Antibody replacements against head-closure protein

The target is head-closure protein: MAVKQYPYKLKALIHSEGYFDQSTAEWTGGTSEWVDFGFCRDEGSTSKKQTEDGEFYIQTSVIYAPKSIKNIDKGTKVQVWDGDALRLEGNVVNFVKDQLHARIWL

The starting antibody Fv, with heavy (H:) and light (L:) chains each numbered sequentially: VH: QVQLVQSGAEVKKPGASVKVSCKASGYTLTDYITNWVRQATGQGLEWMGGMYPSIGLKGYAQKFQGRVTMTTNTAISTAYMELSSLRSEDTAVYYCVRQDPYDDDDEYVNRFDPWGQGTLVTVSS VL: QSVLTQPPSASGTPGQRVTISCSGSSSFMSSSYVSWYQQLPGTAPKLLIYSNNKRASGVPDRFSGSKSGTSASLAIGGLQSEDEADYYCAATDIGRLLPYVFGGGTRLTVL

All structures and outcomes here are computed predictions, not experimental measurements.

H:Y102D + H:E107Y, both in CDR-H3, scores above the starting design. H:Y102 packs against target residues N71, F95 and K97 (target residues carry no prefix), while the aspartate pairs with the positive charge of K97. H:E107 has no steady contact, but its tyrosine replacement brushes N71, I72 and F95, and the H:P101 backbone gains a hydrogen bond to N71. Either replacement could be responsible, and both enter the baseline, the best design so far.

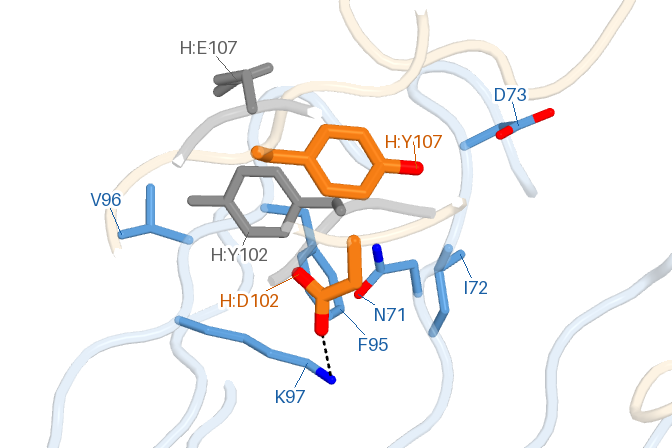
H:Y102D + H:E107Y near N71, F95 and K97, with old side chains gray, new ones orange and target residues blue. Dashes in these pictures mark polar contacts in a single prediction; the text counts only contacts that most of the models share.

H:K58A + L:V101I ranks about level with the baseline, which stays. In CDR-H2, alanine gives up the lysine's salt bridge and packing with E17 but keeps the backbone hydrogen bonds to S16 and E17. H:Y60 picks up contact with E17, the CDR-L3 isoleucine sits more firmly on F20, and H:D31 loses its salt bridge to K70. The gains and losses may simply cancel.

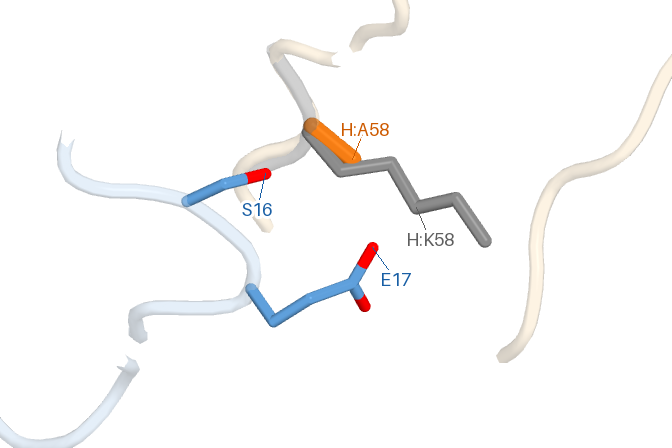
H:K58A beside S16 and E17.

H:D105Q + L:L98F is far less likely to bind, by the model, and is dropped. In the baseline, H:D105 only grazes K97, while L:L98 rests against W27. The mutant has no reliable placement on the target, so I can't tell whether the lost charge or the bulkier ring is the problem.

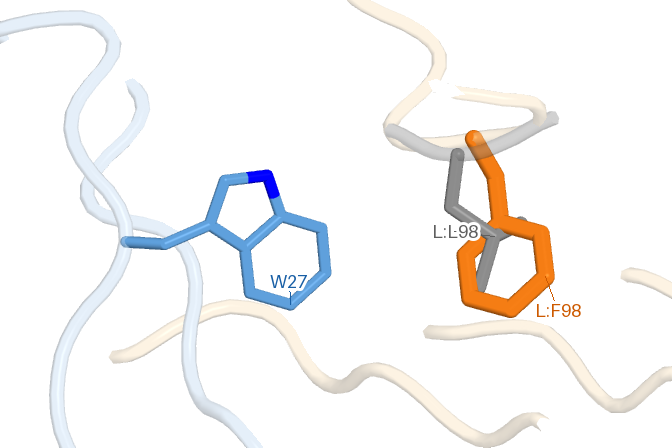
L:L98F next to W27.

H:K58N + L:G95K scores far below the baseline. It removes the lysine that pairs with E17 and adds a side chain to the CDR-L3 glycine whose backbone bonds to that of K74. No dependable binding mode emerges. Since alanine was tolerated at H:58 in its own pairing, the glycine is the likelier suspect.

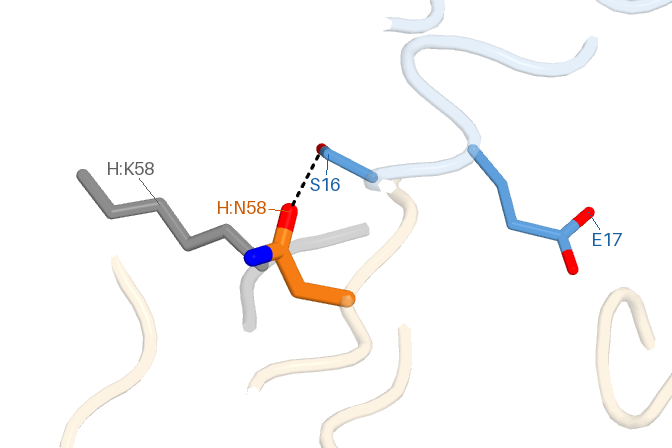
H:K58N beside S16 and E17.

H:P101A ranks worse. The CDR-H3 proline bonds to N71 through its backbone, and with alanine the model cannot settle on a complex. Alanine could make the same bond, so the ring may contribute by filling space or supporting the loop's shape.

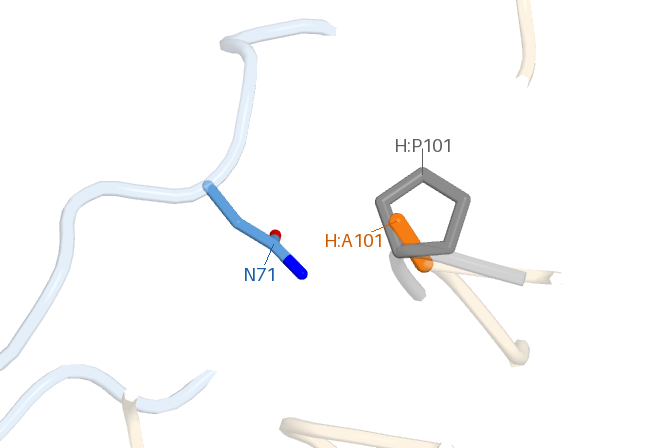
H:P101A near N71.

L:G95W is expected to reduce affinity sharply. The glycine makes its backbone bond with K74, whereas the tryptophan mutant cannot be placed with confidence. This time the replacement stands alone, suggesting that the position needs either glycine's small size or its unusual backbone freedom.

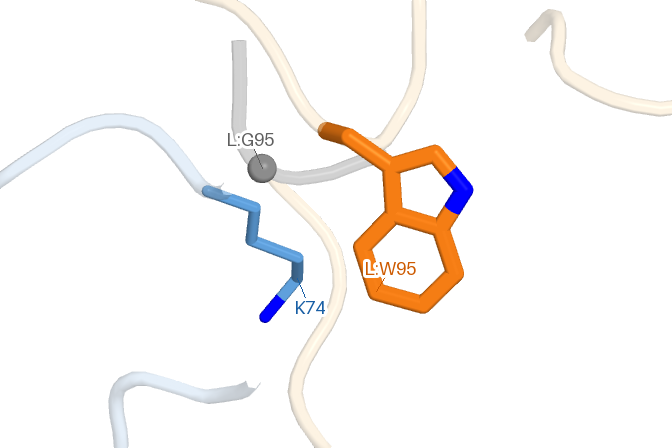
L:G95W near K74.

With L:D93P, the design ranks better and becomes the baseline. Neither residue at this CDR-L3 position touches the target steadily. What changes is H:Y108, which now packs against N71 and hydrogen-bonds to the backbone of I72 and D73. The effect looks indirect: proline may stiffen CDR-L3 in a shape that helps the neighboring CDR-H3 settle.

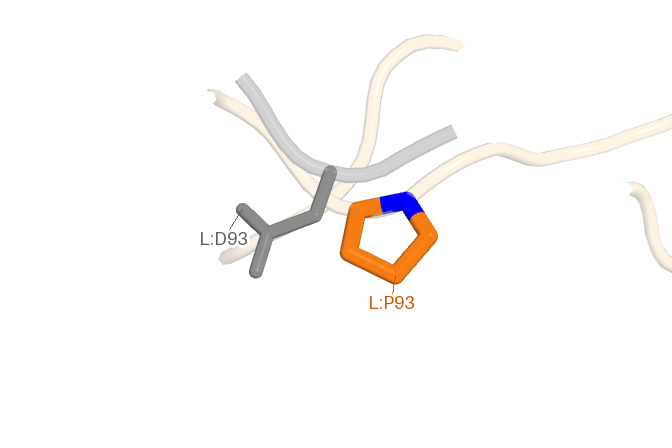
L:D93P, with no target residue close enough to be drawn.

H:D102E + H:Y108K falls far below the new baseline in score. Glutamate preserves the salt bridge with K97, but lysine loses the tyrosine's packing and hydrogen bonds along N71, I72 and D73. That points to H:108, where a flexible chain is a poor substitute for a flat ring, although the pair doesn't isolate it.

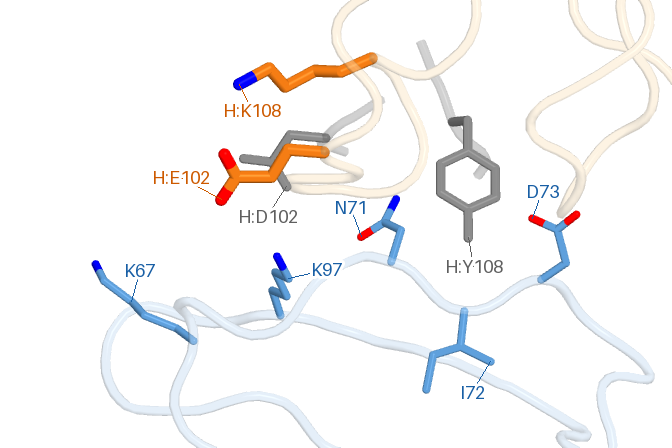
H:D102E + H:Y108K with K67, N71, I72, D73 and K97.

The model rates L:G95N + L:P99R much less likely to bind, and finds no convincing arrangement for it. The pair alters the glycine at K74 and puts a long, charged side chain where proline packs against F20 and W27. Those aromatic rings probably prefer a compact nonpolar partner, but losing the glycine could be enough by itself.

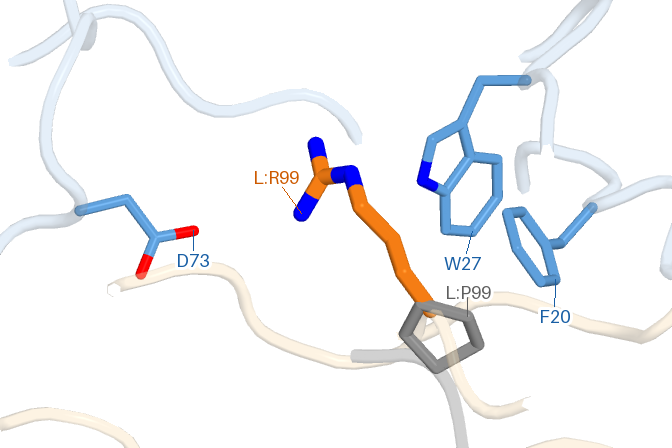
L:P99R with F20, W27 and D73.

L:R96Q scores below the baseline. This CDR-L3 arginine lies against D73 and forms a salt bridge with it, while glutamine makes only glancing contact with D73 and W27. A shorter, neutral side chain apparently serves this acidic spot less well.

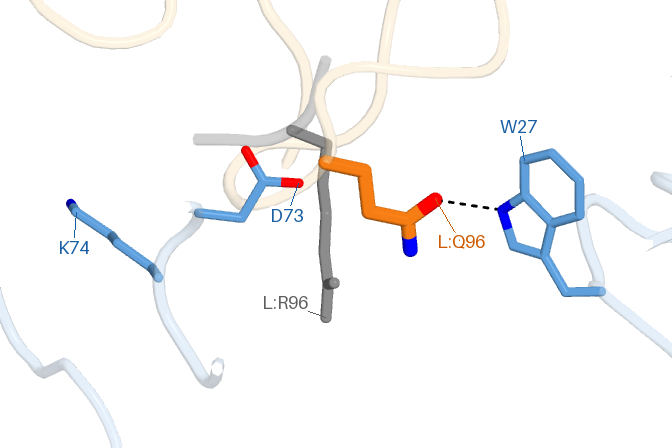
L:R96Q with W27, D73 and K74.

L:L97S + L:Y100W, both in CDR-L3, is expected to enhance affinity and is carried forward. Serine keeps the backbone bond to D73 and trades leucine's packing for a side-chain hydrogen bond, a sensible match for an aspartate. L:Y100 just brushes Q22, and the tryptophan has no steady contact. Serine offers the more visible explanation, but it isn't tested alone. L:R96 also loses its salt bridge to D73, so the arginine's value probably goes beyond that pairing.

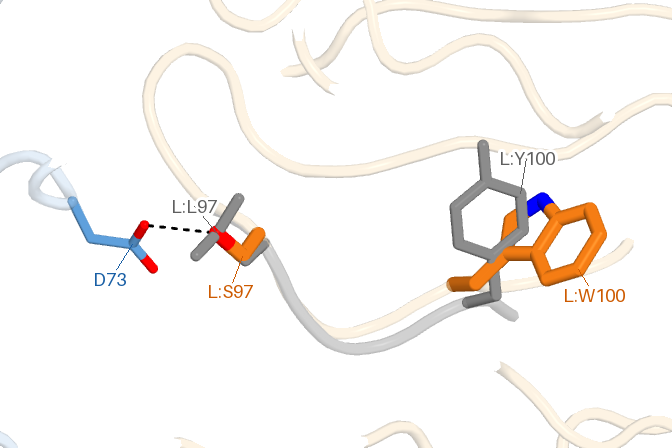
L:L97S + L:Y100W near D73.

Restoring the original residue with H:D102Y makes no real difference to the ranking, so aspartate stays. Tyrosine packs against K97 in place of the salt bridge, and L:R96 regains its bridge to D73. Both chemistries seem workable here, which hints that the first mutant's gain owed more to H:E107Y, though the baseline has since changed.

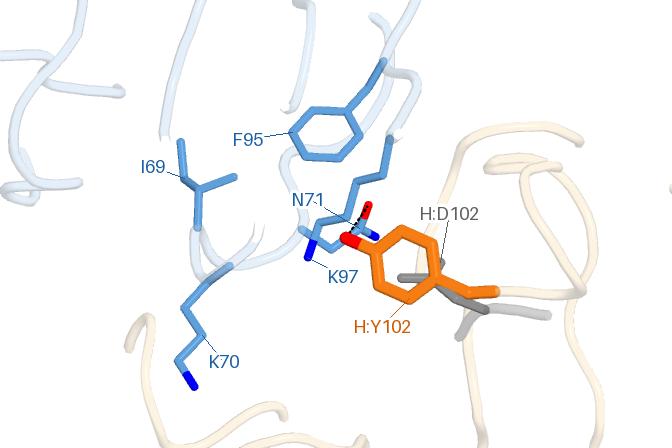
H:D102Y with N71, F95, K97 and nearby target residues.

H:Y108F + L:P99L ranks much worse. Phenylalanine keeps the packing on N71 and adds F95, but leucine holds only F20 and lets go of W27. The light chain also loses the L:V3 backbone bond with Q22 and the L:F28 contact with A25. These losses suggest that the proline helps seat the light chain, although the missing tyrosine hydroxyl may contribute.

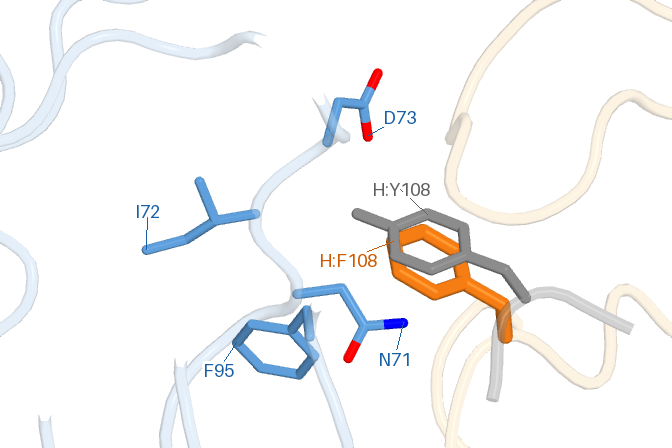
H:Y108F with N71, I72, D73 and F95.

H:D103S + H:V109I leaves predicted affinity essentially unchanged and isn't kept. Neither original CDR-H3 residue has a steady contact. Serine only skims N71 and the F95 to K97 stretch, and isoleucine makes no lasting contact, so little is gained or lost.

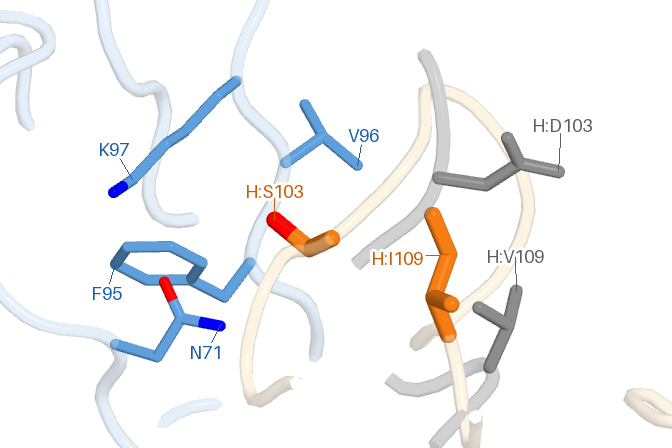
H:D103S + H:V109I near N71, F95, V96 and K97, with the old binder laid onto the new pose.

H:S54G + H:I55F, in CDR-H2, is less likely to bind, by the model. Phenylalanine retains the isoleucine's contacts with F37 and K70 and reaches I14 as well. However, glycine gives up most of the serine's contact with K70, and H:D102 loses its salt bridge to K97. The bigger ring or the looser loop may shift the antibody enough to outweigh the added packing.

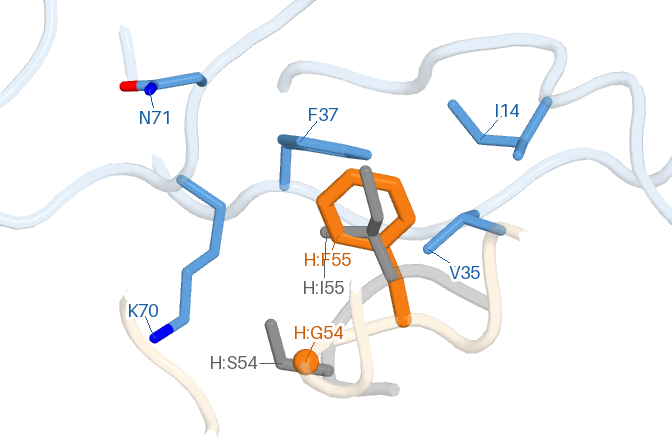
H:S54G + H:I55F with I14, F37, K70 and nearby target residues.

L:G95K on its own scores far below the baseline. The backbone bond with K74 disappears, and the lysine hardly meets D73 or K74. Charge repulsion from K74 is possible, but neutral tryptophan fares badly too, so a need for glycine's size or backbone geometry fits better. This replacement could also account for the earlier result with H:K58N.

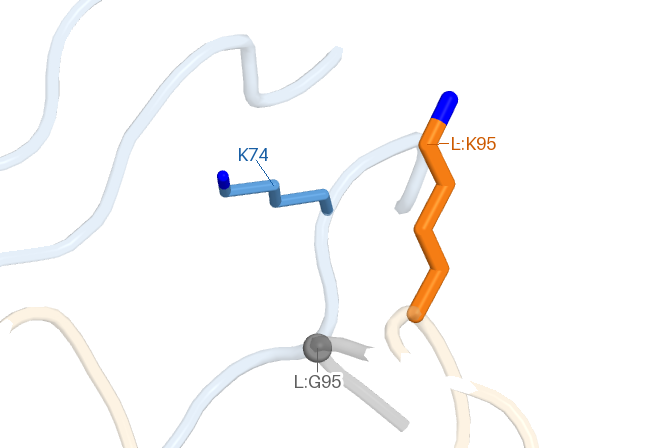
L:G95K near K74.

H:P101H ranks about the same, and proline is retained. Histidine packs against N71 as proline does and adds a hydrogen bond to it, while the L:R96 salt bridge to D73 returns. Set beside the alanine result, this suggests that enough bulk against N71 matters more than proline's rigidity.

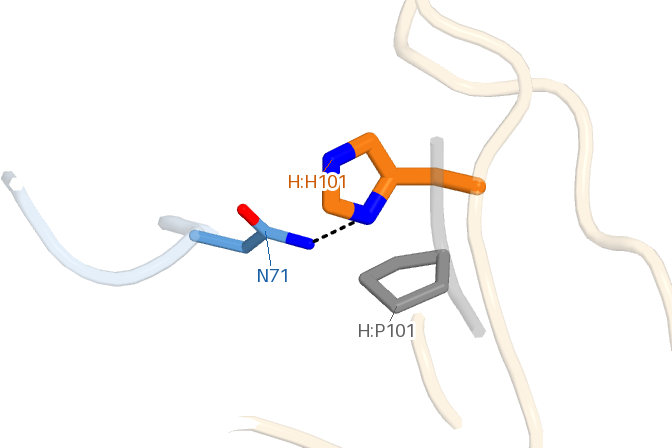
H:P101H beside N71.

The best design carries H:Y102D + H:E107Y + L:D93P + L:L97S + L:Y100W. It ranks far better than the start, and its predicted interface is moderately confident.

Its sequence is: VH: QVQLVQSGAEVKKPGASVKVSCKASGYTLTDYITNWVRQATGQGLEWMGGMYPSIGLKGYAQKFQGRVTMTTNTAISTAYMELSSLRSEDTAVYYCVRQDPDDDDDYYVNRFDPWGQGTLVTVSS VL: QSVLTQPPSASGTPGQRVTISCSGSSSFMSSSYVSWYQQLPGTAPKLLIYSNNKRASGVPDRFSGSKSGTSASLAIGGLQSEDEADYYCAATPIGRSLPWVFGGGTRLTVL

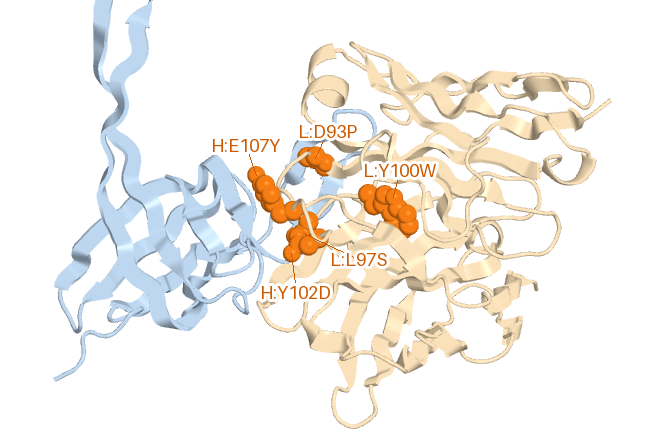
The whole final complex, with the target pale blue, the binder pale orange and side chains that differ from the start as orange spheres.

For this target, the predictions favor backbone pairing along the S16 to Q22 strand, supplied by H:G56, H:K58, H:Y60, H:Q62 and L:V3. The aromatic F20 and W27 appear to suit the compact nonpolar side chains of L:L98, L:P99 and L:V101. Around D73 and K74, the preferred set is glycine at L:95, arginine at L:96 and a small hydrogen-bonding residue such as serine at L:97, with proline at L:93 helping indirectly.

On the CDR-H3 side, the model favors rings against N71 and F95: proline or histidine at H:101, and tyrosines at H:107 and H:108. K97 accepts either aspartate or tyrosine at H:102, while K70 and F37 are covered by H:D31, H:S54 and H:I55.

Above all, the predictions argue against replacing L:G95. They also disfavor alanine at H:101 and glutamine at L:96. Changes at L:L98, L:P99, H:Y108, H:S54 and H:I55 deserve caution, though the evidence there comes only from double mutants.